The target is a CopC domain-containing protein from Kangiella, possibly a single domain of it: MRKTIFTVSLPSLLIIQPLIAEAEAEQSHHIFVTTNTNQVAEVCPELKAGQTLQFEFEAKNKVEFNLHYHQGENITYPIEPQKLAKLTSSFKAPIDQTYCLMWKGLDNETRVQLQYHINDYTGTE

The starting design is a minibinder of 65 residues: MKFRVEARIEGDTLIVAVYQEGKEKPLVRMFIPKRDLPALSEEARRDPEAFAARNIEINIPGENQ

The binder pairs with two stretches of the target's backbone. Its third strand runs along the target's V40 to C44, while its fourth strand and the neighbouring N55 follow H30 to T34. Side chains pack over these pairings, and the binder's R29 and E57 form salt bridges with the target's E42 and R111, respectively. All structures and outcomes here are computed rather than measured. Each mutant is compared with its parent, the best design up to that point.

## Mutant 1: I58Y

The binder's I58, in strand 4, packs against the target's I31. With tyrosine here, the modelled interface deteriorates. Y58 keeps that contact and hydrogen-bonds to the target's H29, but the binder's M30 loses the target's A41. The larger ring probably fits less well than isoleucine.

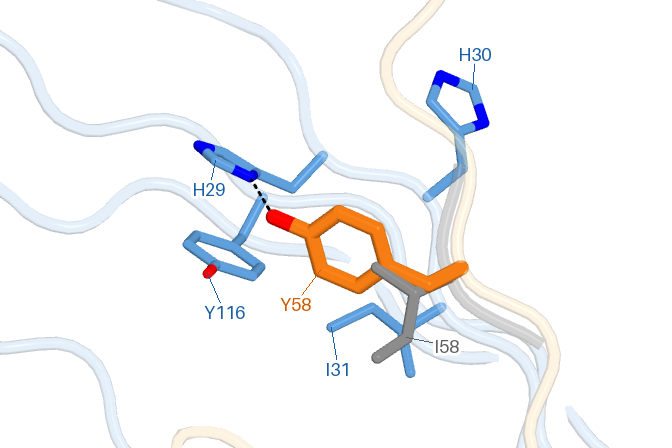
I58Y with the target's H29, H30, I31 and Y116; in close-ups the old side chain is gray, the new one orange and the target's residues blue. Each close-up shows one of several predicted models, with close polar atoms joined by dashes; some don't hold up in repeat predictions, and the text doesn't count them.

## Mutant 2: P33E

P33, in strand 3, rests on the target's Q39. Glutamate is predicted to impair binding. It finds no steady partner, the binder shifts, and backbone pairing around the target's F32 and T34 rearranges. Proline's rigid ring may help hold the strand in place.

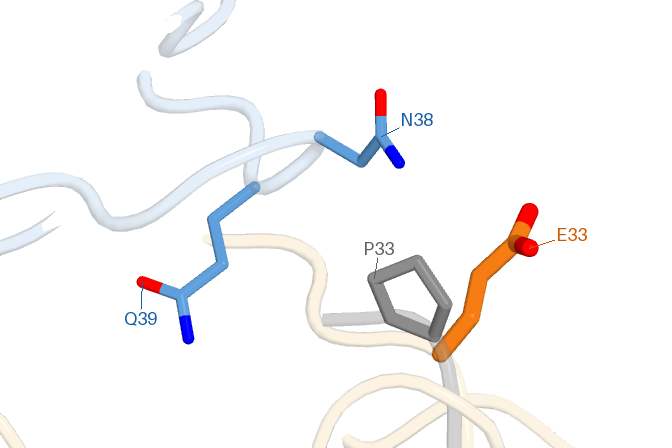
P33E beside the target's N38 and Q39.

## Mutant 3: Q65E

The binder's last residue has no steady target contact. Its replacement is predicted to be harmless but brings no advantage. E65 also stays free, although the binder's K25 gains a hydrogen bond to the target's T98.

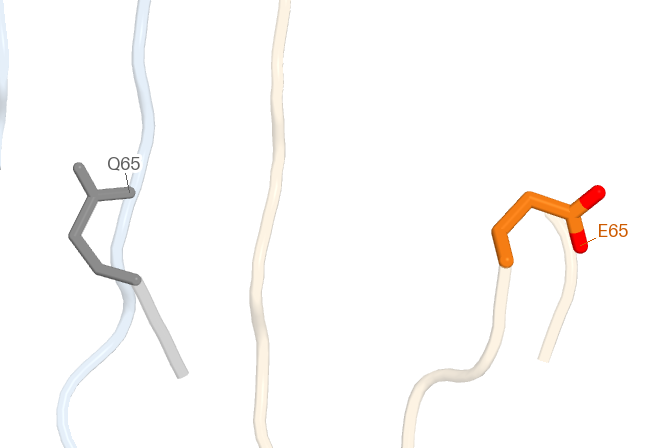
Q65E, with the old binder overlaid on the new pose and no target residue near enough to draw.

## Mutant 4: D36Q

D36, in a binder loop, only grazes the target's N38. Glutamine leaves predicted binding essentially unchanged. It hydrogen-bonds to the target's Q39 and the backbone of T37, but such bonds may merely replace those made with water.

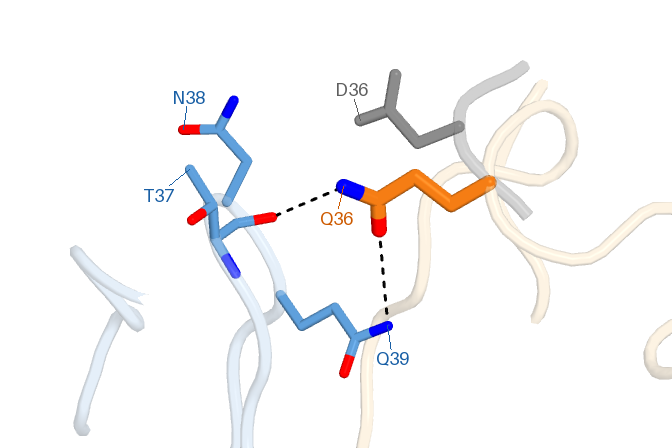
D36Q with the target's T37, N38 and Q39.

## Mutant 5: I58K

Lysine replaces the isoleucine that packs on the target's I31. This is predicted to destabilize the complex severely. K58 makes no steady contact, the pose moves, and the binder's L27 loses its backbone bond to the target's C44. A charged side chain is probably ill suited to this nonpolar spot.

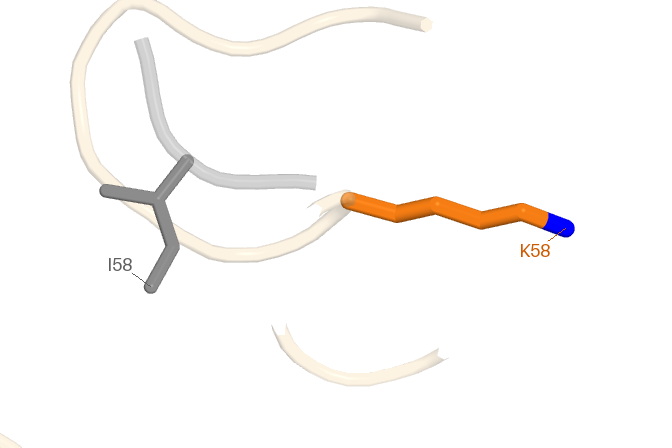
I58K, with the old binder overlaid on the new pose and no target residue within drawing range.

## Mutant 6: P61Y

P61, in strand 4, lies against the target's Q27. Tyrosine is predicted to be harmful. The binder adopts a different pose, with Y61 packing on the target's H30 and F32 and bonding backbone to backbone with H30. The bulky ring may favor a poorer alignment of the strands.

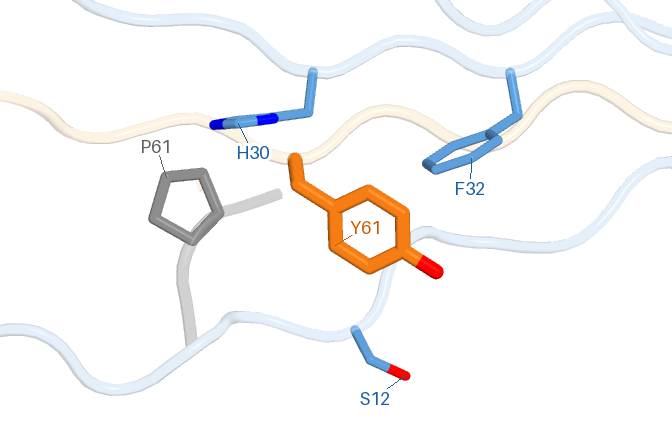
P61Y with the target's S12, H30 and F32, the old binder superimposed on the new pose.

## Mutant 7: E57Q

E57, in strand 4, packs on the target's F32, pairs with its backbone and forms the salt bridge to R111. With glutamine, the modelled interface neither improves nor deteriorates. Both F32 contacts survive while the salt bridge disappears, suggesting that the charge contributes little.

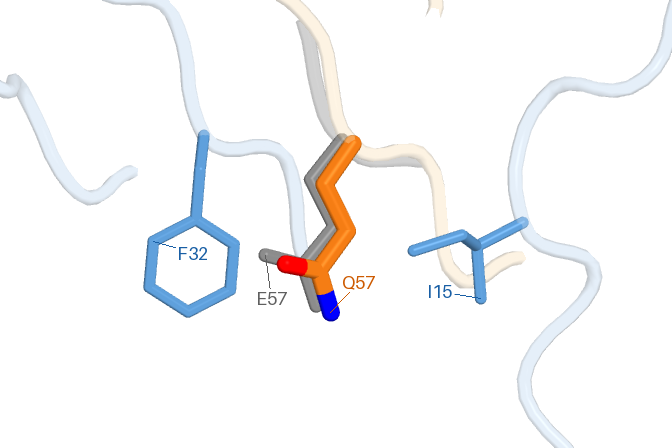
E57Q with the target's I15 and F32, the old binder superimposed on the new pose.

## Mutant 8: M1P

The binder's first residue makes no lasting contact with the target. Proline has no appreciable effect on predicted binding. It too stays unengaged, as suits a terminus outside the interface.

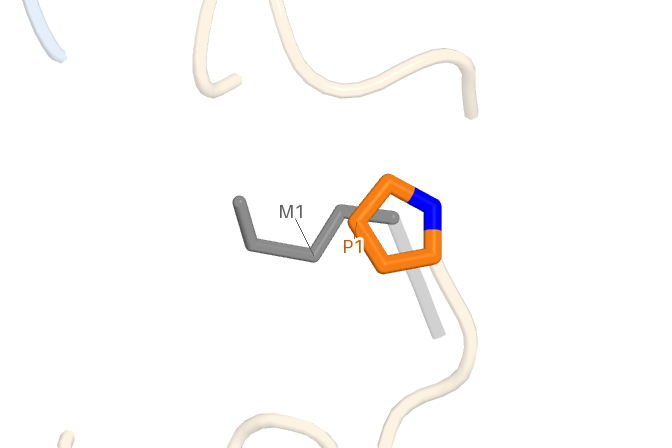
M1P, with no target residue close enough to show.

## Mutant 9: M30R

M30, in strand 3, packs on the target's A41. On replacement by arginine, the modelled interface deteriorates sharply. R30 hydrogen-bonds to the target's Q39 and T34 backbone, but the binder shifts, and its N55 and I56 lose their hold on T34 and V33. The new bonds apparently cannot repay the cost of putting a charge where nonpolar packing was.

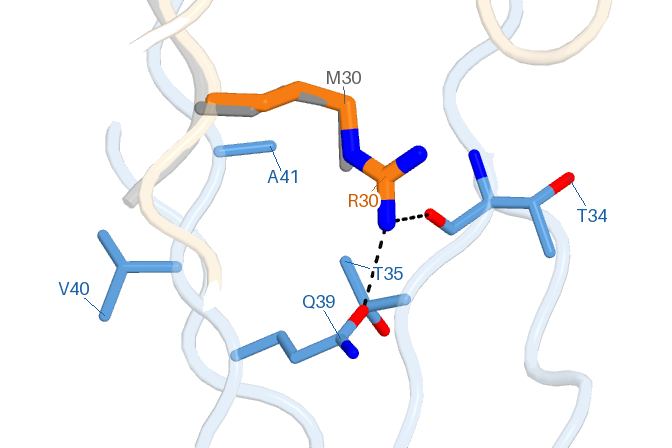
M30R among the target's T34, T35, Q39, V40 and A41.

## Mutant 10: V28H

V28, in strand 3, also packs against the target's I31. Histidine is predicted to impair binding greatly. No reliable pose emerges, so its contacts cannot be read; a larger, polar ring plausibly does not fit here.

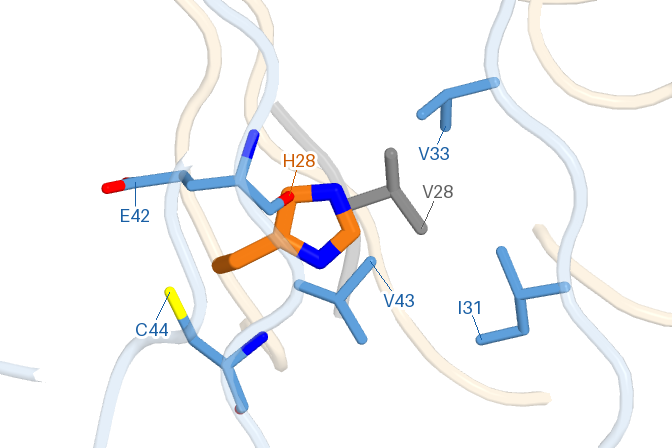
V28H placed on the earlier design's pose, with the target's I31, V33, E42, V43 and C44.

## Mutant 11: I58G

Glycine removes the side chain with which I58 meets the target's I31. The replacement is predicted to destabilize the complex. G58 merely brushes the target's H30 and F32, and in the shifted pose the binder's L27 and V28 also leave I31. Together, the three replacements suggest that this position needs a medium-sized hydrophobic residue.

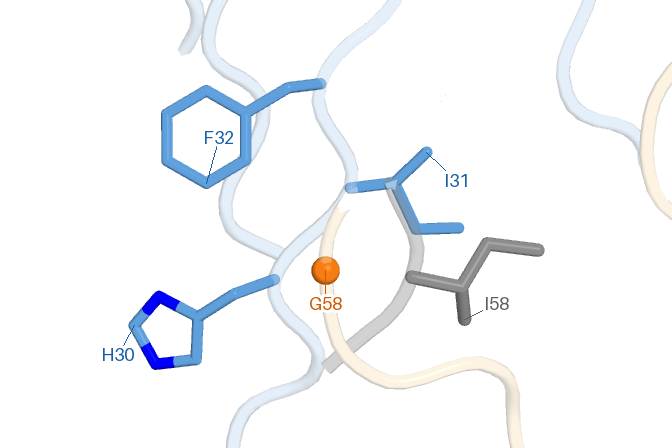
I58G with the target's H30, I31 and F32.

## Mutant 12: P61T

Threonine replaces the proline that rests on the target's Q27. The modelled interface improves, and this mutant becomes the parent. With a shift in pose, T61 forms a backbone hydrogen bond with the target's S28. Unlike proline, threonine has a backbone NH, and it probably extends the strand pairing without the bulk of tyrosine.

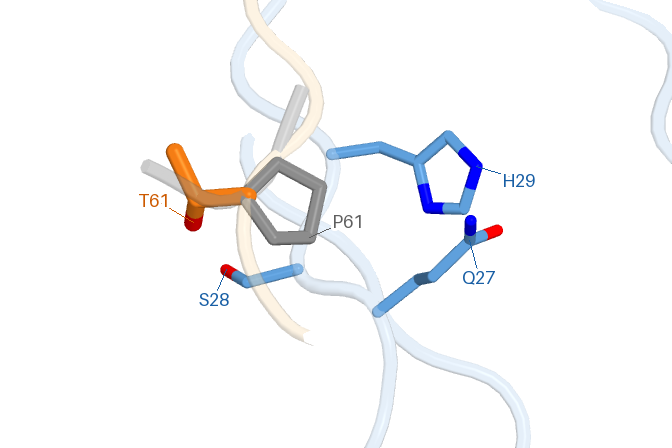
P61T beside the target's Q27, S28 and H29.

## Mutant 13: G62L

G62, in the loop after strand 4, lightly touches the target's E26 and Q27. Leucine is predicted to be harmful. It packs on the target's Q27 and H29, but the strand slips, so that the binder's N59 takes over from E57 in pairing with the target's F32. Glycine's small size or flexibility may preserve the better register.

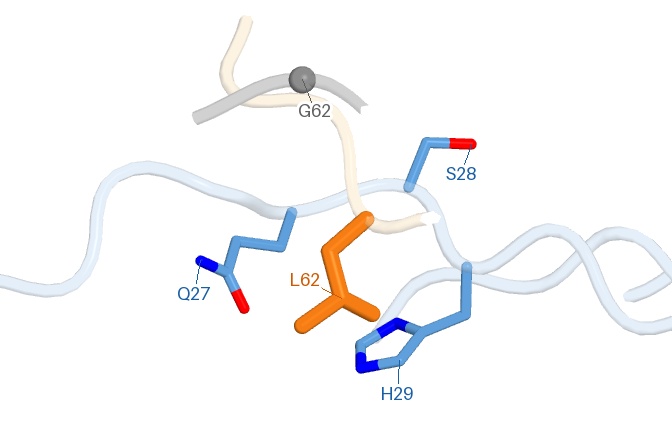
G62L with the target's Q27, S28 and H29, the old binder overlaid on the new pose.

## Mutant 14: L40D

L40, in the binder's first helix, makes only glancing contact with the target's Q39. Aspartate is predicted to stabilize the complex substantially, and P61T+L40D becomes the parent. D40 hydrogen-bonds to the target's N36 and Q39; nearby, the binder's D36 bonds to N38 and its L37 packs on N36. A short carboxylate likely complements these amide side chains far better than leucine does.

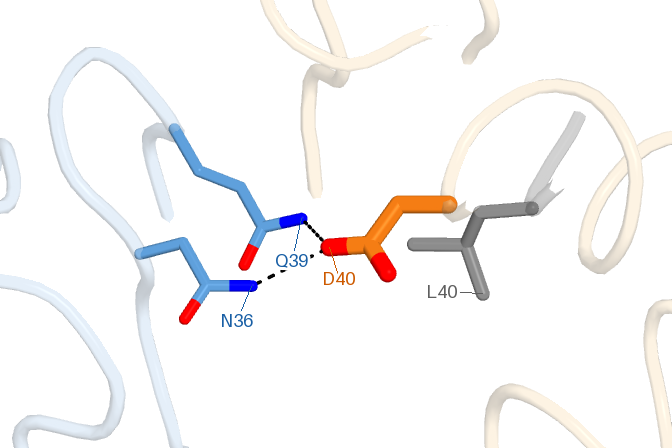
L40D with the target's N36 and Q39.

## Mutant 15: R29Q

R29, in strand 3, meets the target's E42 through packing, a backbone bond and a salt bridge. Glutamine is predicted to be very harmful. Only the backbone bond remains, strand 4 slips, and the binder's D36 and L37 lose the target's N38 and N36. This salt bridge, with its accompanying packing, seems to anchor the pose.

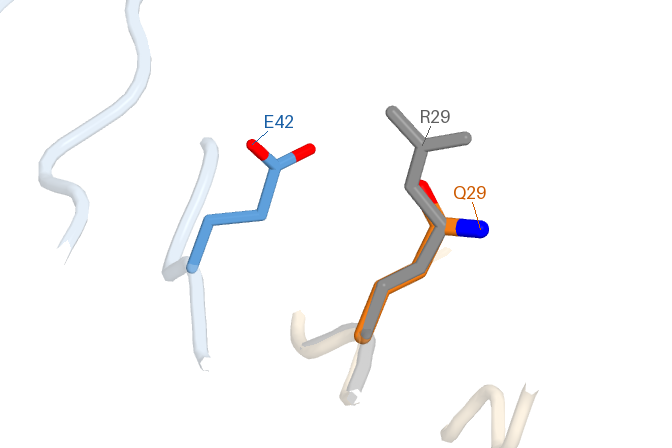
R29Q opposite the target's E42.

## Mutant 16: T61S

T61 pairs with the backbone of the target's S28. Serine leaves the modelled interface about as good as before, and the parent is retained. S61 makes the same bond, so threonine's methyl group appears dispensable.

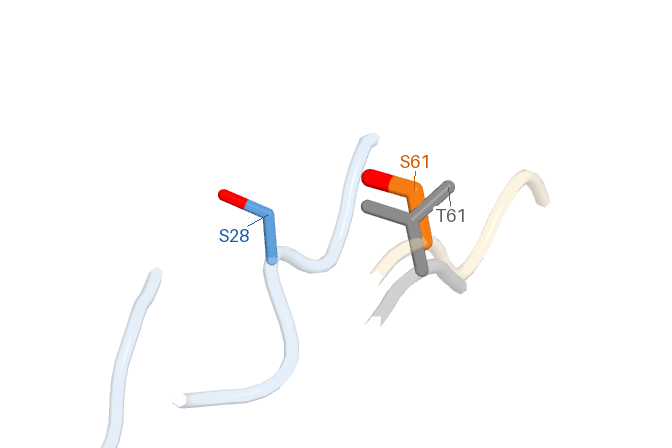
T61S beside the target's S28.

## What the predictions favor

The best design is P61T+L40D, with a confidently modelled interface and predicted binding far better than that of the starting design: MKFRVEARIEGDTLIVAVYQEGKEKPLVRMFIPKRDLPADSEEARRDPEAFAARNIEINITGENQ

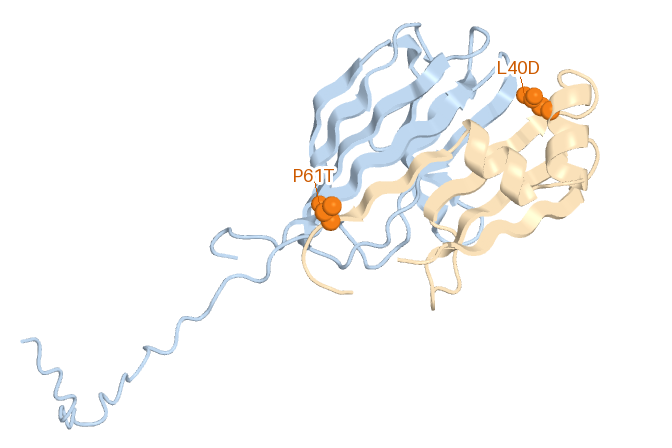
The final complex, with the target pale blue, the binder pale orange and side chains that differ from the start as orange spheres.

The predictions favor a binder that keeps two strands in register with the target, one along S28 to T34 and the other along V40 to C44. Nonpolar packing appears to support this pairing: isoleucine at binder position 58 against the target's I31, methionine at 30 against A41, and a compact valine at 28. Arginine at 29 is favored opposite the target's E42, whereas position 57 serves equally well without its charge.

At the margins, the models prefer aspartate at binder position 40, facing the target's N36 and Q39, and threonine or serine at 61, pairing with S28. Proline at 33 and glycine at 62 are best kept, while both termini tolerate the replacements tried. The changes to avoid are charges at 30, 33 or 58, a missing side chain at 58, and added bulk at 28, 58, 61 or 62. New contacts alone are a poor guide, since several mutants gain them while disturbing the strand pairing, and are predicted to bind less well.